Substitutions in a minibinder against HIV-1 gp41

The surface covered by the binder lay along two helices of HIV-1 gp41, the envelope subunit that drives membrane fusion. It was largely hydrophobic, lined with leucines, isoleucines and aromatic rings, with some polar side chains among them. All structures and outcomes here were computed, and no affinity was measured.

Target sequence: SITLTVQVRKLLSGIVQQQSNLLRAIEAQQHLLKLTVWGIKQLQARVLSGGRGGWLQWDKEISNYTHIIYELIEESQKQQEKNEQELLELDKWANL

Starting binder sequence: MEVEFTPQEERAFEAFLTLMDLASKHLNEEEKKQLLSFKDEFEDIIKGNGGDPEEFAEKFEEFLDEIERRRR

Predicted starting complex, target first:
Amino acid sequence: SITLTVQVRKLLSGIVQQQSNLLRAIEAQQHLLKLTVWGIKQLQARVLSGGRGGWLQWDKEISNYTHIIYELIEESQKQQEKNEQELLELDKWANL
Amino acid sequence: MEVEFTPQEERAFEAFLTLMDLASKHLNEEEKKQLLSFKDEFEDIIKGNGGDPEEFAEKFEEFLDEIERRRR
Repeated sequence: SITLTVQVRKLLSGIVQQQSNLLRAIEAQQHLLKLTVWGIKQLQARVLSGGRGGWLQWDKEISNYTHIIYELIEESQKQQEKNEQELLELDKWANL
Repeated sequence: MEVEFTPQEERAFEAFLTLMDLASKHLNEEEKKQLLSFKDEFEDIIKGNGGDPEEFAEKFEEFLDEIERRRR
């Protein structure tokens, strides 16, 4: 294992705090993307399709947007898992 | 907590805002005013100017429930 000095411990603590802040930002981003796709589907199902008798153009556009948003959410979840793993490793090293 | 969005994410948010504008054309004047208030609230949330996403979702769903009841 690596012998840590006081200066290295202070640096690691700062990096842990930065990673924790990034994780919170990623989670906030996911939340807003999920709200967005939910809102789009609510409008499609409850306002737009009921009033226009099944406009195919609207269904296609909504499908394209929801697909893009779900891909963005999936990418964000992968990044979240990676950052969580890195945070756990950094915590172990900062506490040696 | 500051969140910066990619251009693609901003397009996703704007798609929702655009659909709210379009949906407003199917609503009476009072409902249109309420929907525009939700549009403003969502914009504040994504800009970090305040607002709670869960509270927004609850209020928005109640609004849509009311519209559906009127149409039945």

The binder had 72 residues and met the target mainly through its first and third helices. A script chose the substitutions, and each trial was compared with the parent, the best design up to that point.

Trial 1 made A23D in the binder's first helix, where Ala23 packed against the target's Val47. Due to this substitution, the predicted interaction was severely undermined. The variant had no reliable pose on the target. A carboxylate pressed against valine would probably lose water without gaining a polar partner.

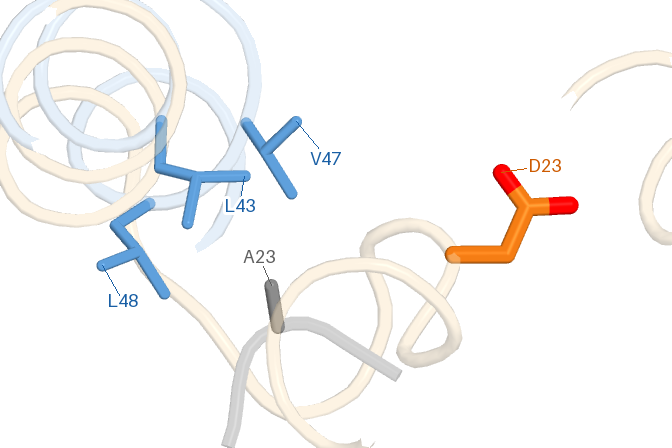
A23D overlaid on the parent's pose near Leu43, Val47 and Leu48, with the old side chain gray, the new one orange and target residues blue. The close-ups each come from a single predicted structure, whose polar contacts are dashed; the description keeps to bonds found in a majority of the models.

Trial 2 combined A12S, A15I and L64F. The binder's Ala12 touched the target's Ile69, Ala15 touched Tyr65, and Leu64 lay against Gln42 and Arg46. In this model, the combination appeared to leave the binder worse at binding. Its placement became uncertain. A hydroxyl beside isoleucine or crowding by either larger side chain could have been responsible.

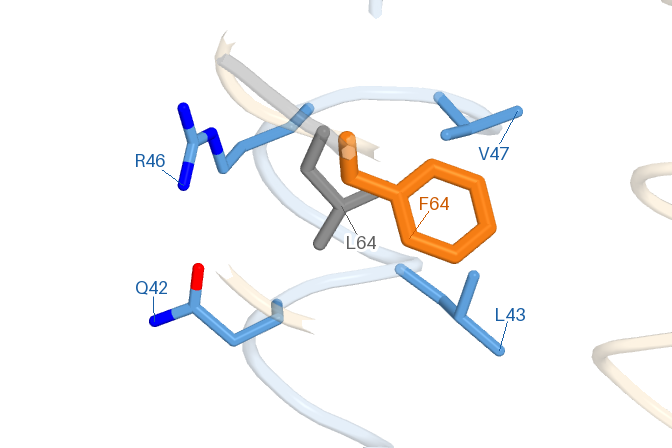
L64F overlaid on the parent's pose near the target's Gln42, Leu43, Arg46 and Val47.

Trial 3 made F5Y in the binder's opening loop, where Phe5 rested on the target's Gln29 and Leu32. There was reason to expect much weaker binding. No dependable pose emerged. Since tyrosine adds only a hydroxyl, the site may have lacked room or a hydrogen-bond partner for it.

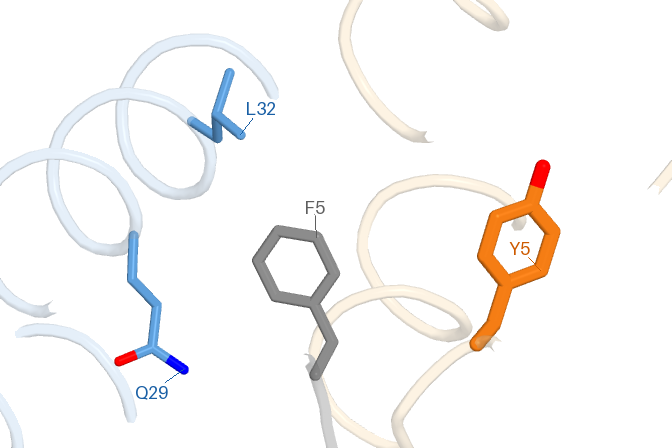
F5Y overlaid on the parent's pose beside the target's Gln29 and Leu32.

Trial 4 made L22E, replacing a binder leucine that packed on the target's Trp58. The computed call was better, and the variant became the parent. Glu22 still lay against Trp58, so the contacts did not explain the gain. Perhaps the position was partly exposed, letting glutamate's methylenes cover the ring while its charge stayed in water.

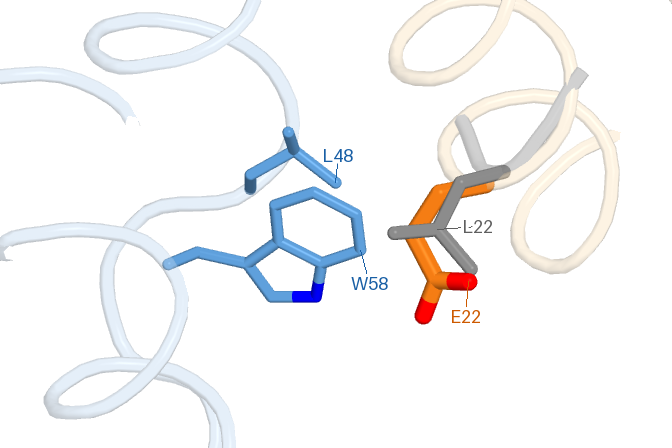
L22E with the target's Leu48 and Trp58.

Trial 5 made E54N in the binder's third helix, where Glu54 only grazed the target's His31. The predicted effect on binding, judged against the parent, was neutral, and the substitution was dropped. Asn54 formed a hydrogen bond to His31, which may have done little more than replace bonds to water.

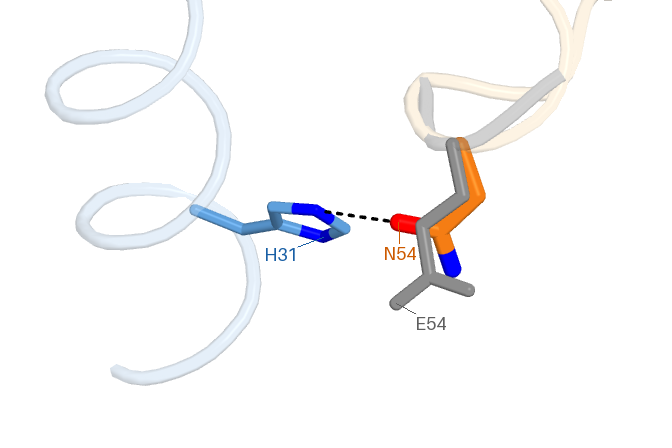
E54N beside the target's His31.

Trial 6 combined M1Q, E29P and E61D. The binder's Met1 had packed on the target's Arg24 and Ala25, Glu29 had no lasting target contact, and Glu61 lay on Trp38. With these substitutions, the binder was expected to bind worse. Gln1 and Pro29 made no stable contact. Asp61 kept Trp38 and added a salt bridge and a backbone hydrogen bond to Arg46, while the binder's His26 reached Trp55. The new polar contacts did not rescue the set, and no single member could be blamed.

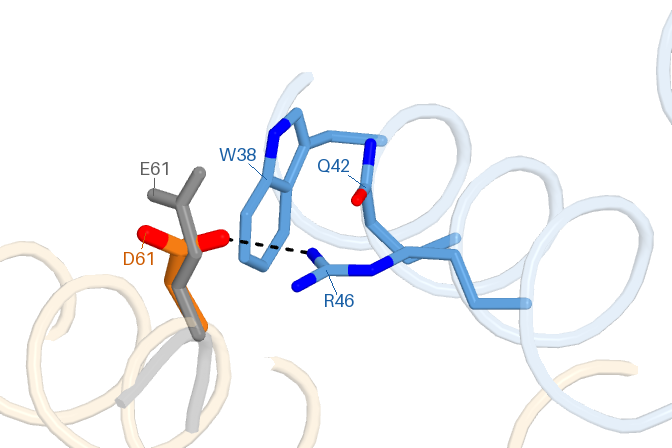
E61D with the target's Trp38, Gln42 and Arg46.

Trial 7 made I46T in the binder's second helix, where Ile46 packed on the target's Leu32. The modelled interaction was essentially undisturbed, and the parent was kept. Thr46 only brushed Leu32; elsewhere, the binder's Thr18 gained Trp58 and Leu19 lost Leu48. The isoleucine's contact seemed to contribute little.

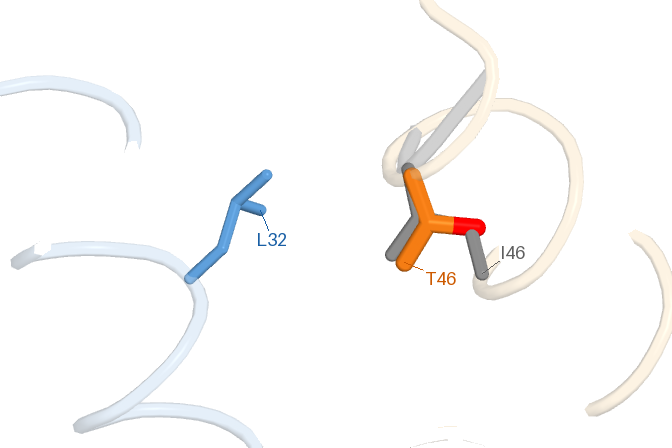
I46T beside the target's Leu32.

Trial 8 paired L19V with H26R. The binder's Leu19 touched the target's Ile40, Leu48, Trp58 and Ile62, while His26 skimmed Val47 and Leu48. In this model, the pair appeared to improve binding, and both were carried forward. Val19 kept Ile40 and Ile62 but exchanged the others for Leu43 and Tyr65. Arg26 packed on Val47 and Leu48 despite the like charge of the target's Arg52 nearby, and the binder's Ala23 gained Leu43. The shorter valine may have let the helix settle closer, or arginine's long stem may have added cover; the two were not tested apart.

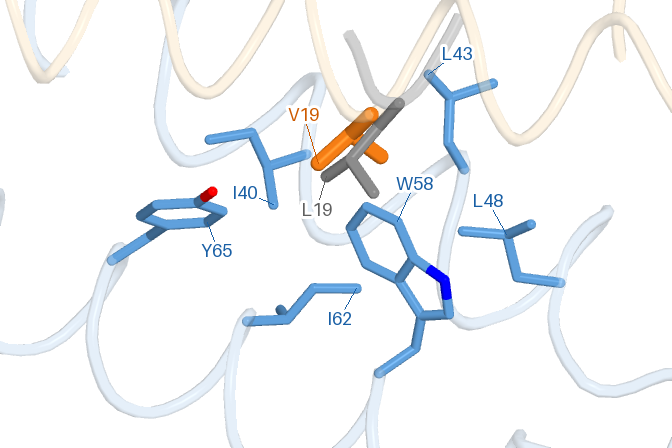
L19V among the target's Ile40, Leu43, Leu48, Trp58, Ile62 and Tyr65.

Trial 9 made I45M, at a binder residue in marginal contact with the target's Leu32. There was reason to expect neither stronger nor weaker binding, so the parent stood. Met45 packed on Leu32 and the binder's Met1 touched Ala25. As in trial 7, packing from the second helix onto Leu32 seemed to matter little.

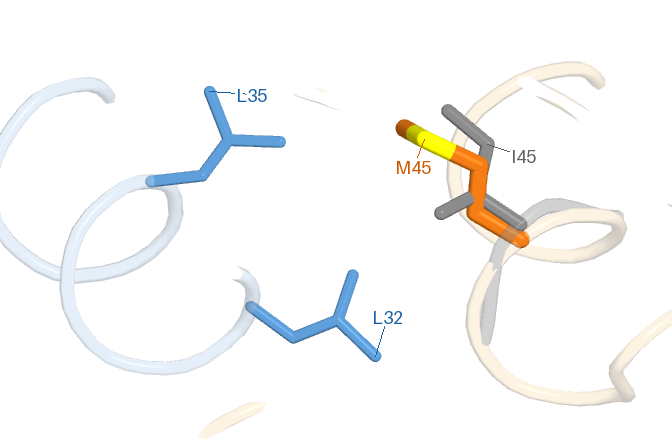
I45M near the target's Leu32 and Leu35.

Trial 10 paired A23F with E68P. The binder's Ala23 touched the target's Leu43 and Val47, and Glu68 packed on Arg46 and formed a salt bridge with it. The computed call was no difference, and neither was kept. Phe23 held the same partners, while Pro68 lost Arg46. Elsewhere, the binder's Glu4 gained a backbone hydrogen bond to Gln29, Glu9 reached Leu33, Leu64 reached Leu43, and Arg26 lost Leu48. Gains and losses may have cancelled. That a phenyl ring fitted suggested that aspartate's problem at position 23 had been charge rather than size.

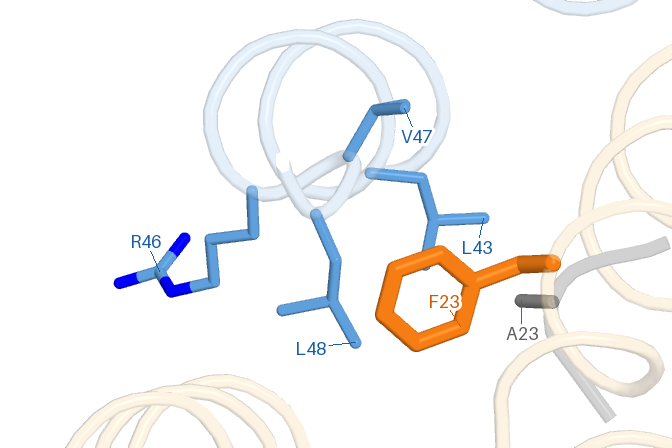
A23F with the target's Leu43, Arg46, Val47 and Leu48.

Trial 11 combined F5L, E9Q and I45M. The binder's Phe5 packed on the target's Gln29 and Leu32, Glu9 grazed Leu33 and Leu72, and Ile45 grazed Leu32. The predicted effect on binding was neutral, leaving the parent in place. Leu5 kept only Gln29, Gln9 made faint contacts, and Met45 packed on Leu32. The binder's Met1 gained Leu22, while Phe13 lost Thr36. Position 5 apparently did not require an aromatic ring.

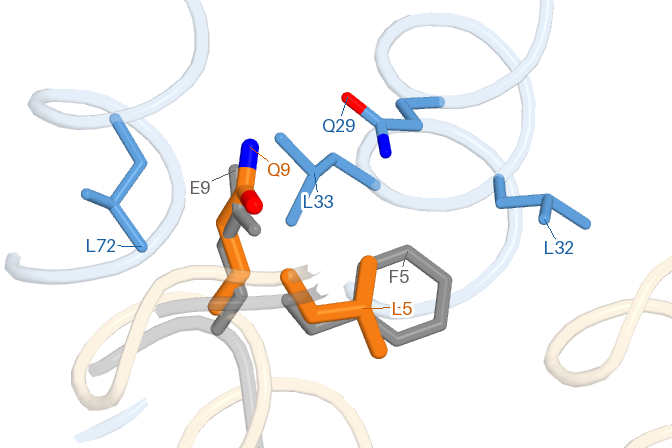
E9Q and F5L near the target's Gln29, Leu32, Leu33 and Leu72.

Trial 12 made E61D alone, shortening the binder side chain that lay on the target's Trp38. With this substitution, the binder was expected to bind far worse. Asp61 kept Trp38 and formed a salt bridge with Arg46, and the binder's Glu4 gained a backbone hydrogen bond to Gln29. However, Val19 lost Ile40, and both Met20 and Ala23 lost Leu43. The binder may have shifted toward the new ion pair at the expense of hydrophobic packing.

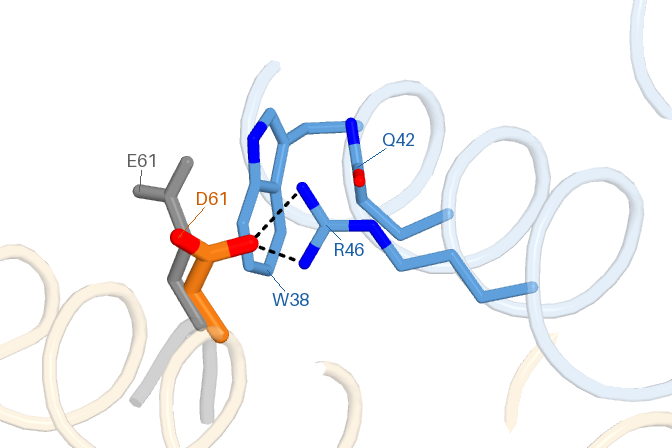
E61D with the target's Trp38, Gln42 and Arg46.

Trial 13 paired F5H with L64Q. The binder's Phe5 rested on the target's Gln29 and Leu32, and Leu64 on Gln42 and Arg46. Due to the pair, the predicted interaction was badly undermined. The binder could not be placed with confidence. Both substitutions made a nonpolar contact polar, and either might have caused the loss.

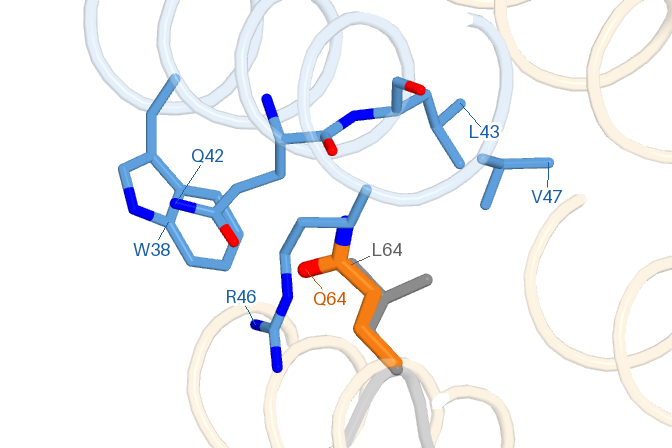
L64Q overlaid on the parent's pose near the target's Trp38, Gln42, Leu43, Arg46 and Val47.

Trial 14 made M1Q alone, where the binder's Met1 now just brushed the target's Gln18. In this model, it appeared to leave the binder no better or worse at binding, and it was not retained. Gln1 lightly touched Asn21. The shifting partners of this terminus suggested a mobile end that contributed little.

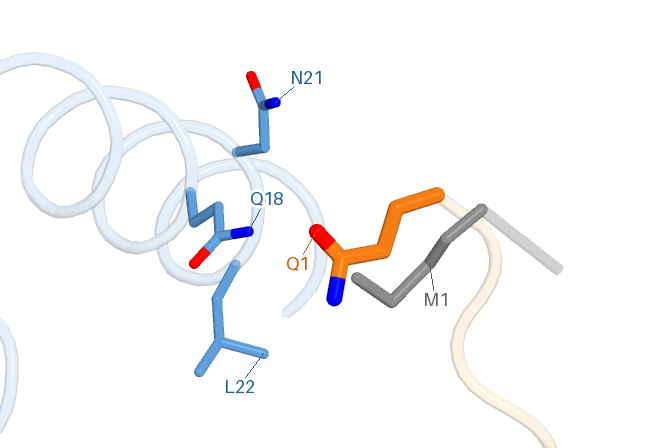
M1Q near the target's Gln18, Asn21 and Leu22.

Trial 15 paired V19A with E68Q. The binder's Val19 sat among the target's Ile40, Leu43, Ile62 and Tyr65, and Glu68 formed a salt bridge with Arg46. There was reason to expect much weaker binding. Ala19 touched only Trp58, and Gln68 packed on Arg46 without the ion pair. The binder's Ala23 traded Leu43 for Leu48, and Glu9 gained Leu33. Because trial 10 had lost the same salt bridge without a net cost, an underfilled pocket at position 19 was the likelier cause, though unproven.

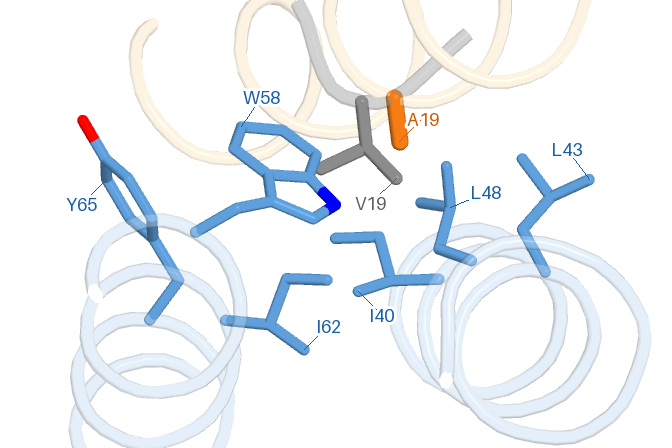
V19A among the target's Ile40, Leu43, Leu48, Trp58, Ile62 and Tyr65.

Trial 16 combined A23G, P53L and F60S. The binder's Ala23 touched the target's Leu43 and Val47, Pro53 touched His31 and Leu32, and Phe60 touched Trp38 and Leu43. The computed call was far worse. No trustworthy pose remained. Removing the phenyl ring plausibly left a cavity, but glycine could also have loosened the first helix, and leucine could have crowded the site of the proline.

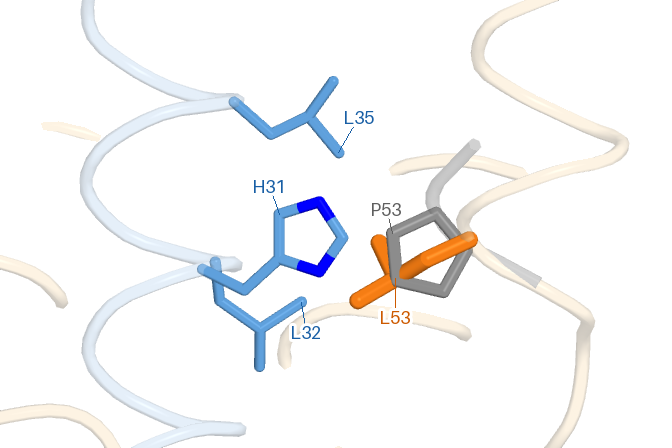
P53L overlaid on the parent's pose near the target's His31, Leu32 and Leu35.

Trial 17 made E22W, where the binder's Glu22 lay against the target's Leu48 and Trp58. The predicted effect, judged against the parent, was a large reduction in binding. The variant found no well-defined position. The indole was probably too bulky for a site that had accommodated leucine and favored glutamate.

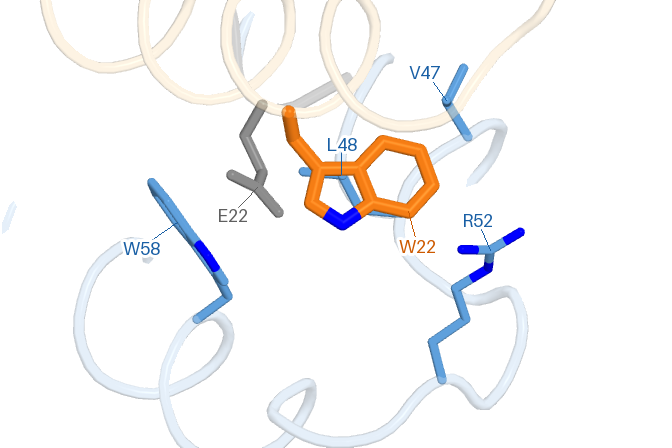
E22W overlaid on the parent's pose near the target's Val47, Leu48, Arg52 and Trp58.

Trial 18 combined F5L, E9Q and A15M. The binder's Phe5 packed on the target's Gln29 and Leu32, Glu9 skimmed Leu33 and Leu72, and Ala15 touched Tyr65. With these substitutions, the binder was expected to bind better, and the variant became the parent. Leu5 kept Gln29, Gln9 packed on Leu33, and Met15 spread across Tyr65, Ile68 and Ile69. F5L and E9Q had been part of a neutral set in trial 11, which pointed toward A15M without isolating it. Flexible, unbranched methionine may have reached hydrophobic surface that alanine left uncovered.

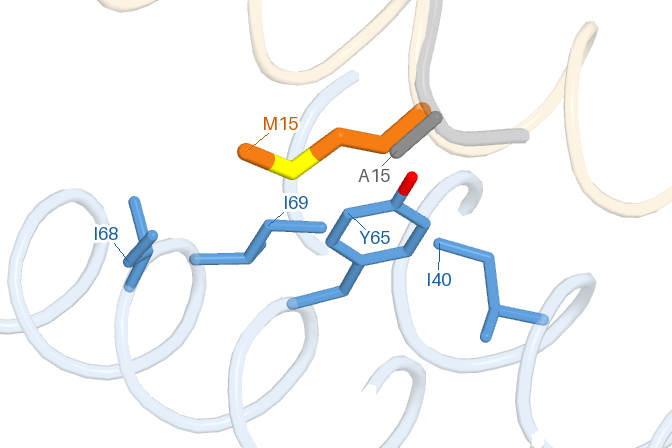
A15M with the target's Ile40, Tyr65, Ile68 and Ile69.

Trial 19 paired V19F with L64K. The binder's Val19 packed on the target's Ile40, Leu43, Ile62 and Tyr65, and Leu64 on Gln42 and Arg46. Due to the pair, the predicted interaction was greatly undermined, and the parent was retained. The pose was unresolved. Phenylalanine may have overfilled the pocket, lysine may have been repelled by Arg46, or both.

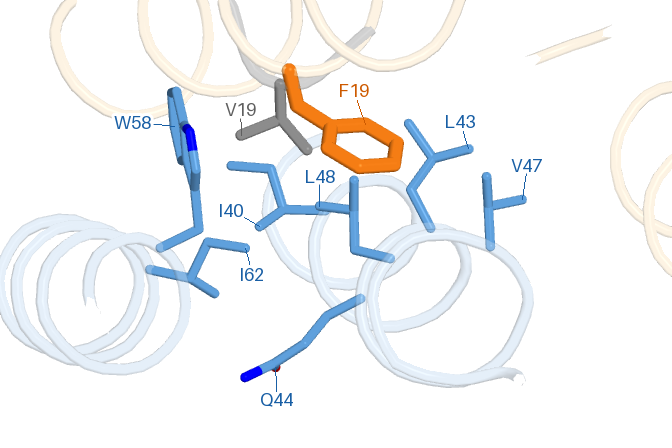
V19F overlaid on the parent's pose among the target's Ile40, Leu43, Val47, Leu48, Trp58 and Ile62.

The best design overall came from trial 18 and carried F5L, E9Q, A15M, L19V, L22E and H26R. Its predicted binding was far better than that of the starting design, with a confidently modelled interface in which Glu22 also formed a hydrogen bond to the target's Trp58.

Final binder sequence: MEVELTPQQERAFEMFLTVMDEASKRLNEEEKKQLLSFKDEFEDIIKGNGGDPEEFAEKFEEFLDEIERRRR

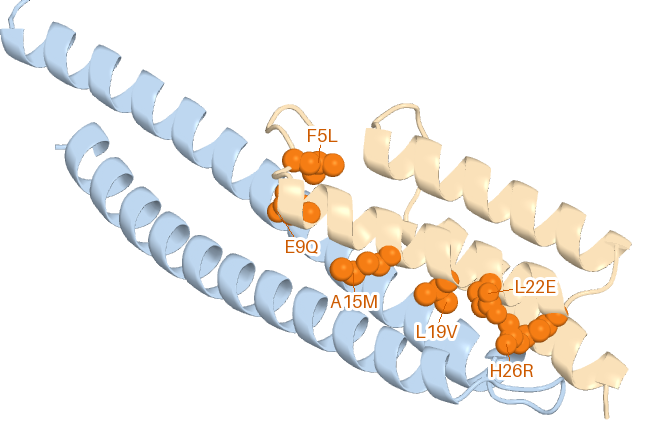
The final complex, with the target pale blue, the binder pale orange and the side chains that differ from the start as orange spheres.

The predictions favored well-fitted nonpolar packing from the binder's first helix: valine at 19 among the target's Ile40, Leu43, Ile62 and Tyr65, methionine at 15 over Tyr65, Ile68 and Ile69, and a nonpolar residue at 23 against Leu43 and Val47. At the edge, they favored glutamate at 22 beside Trp58 and, in company with Val19, arginine at 26. The binder's Phe13 and Phe16 covered the target helix from Leu32 to Leu43, though neither was varied. In the third helix, the favored design kept Phe60 and Glu61 on Trp38, Leu64 on Gln42 and Arg46, and acidic residues at 65 and 68 paired with Arg46. Binder position 5 accepted phenylalanine or leucine, while the changes tried at 1, 45, 46 and 54 mattered little on their own.

The predictions disfavored aspartate at binder positions 23 and 61, tyrosine at 5 and tryptophan at 22. Alanine or phenylalanine at 19, and every replacement tried at 60 or 64, also fared poorly, though only in combinations. An added hydrogen bond or salt bridge was not enough to improve predicted binding, least of all when packing around the target's Ile40 and Leu43 was lost.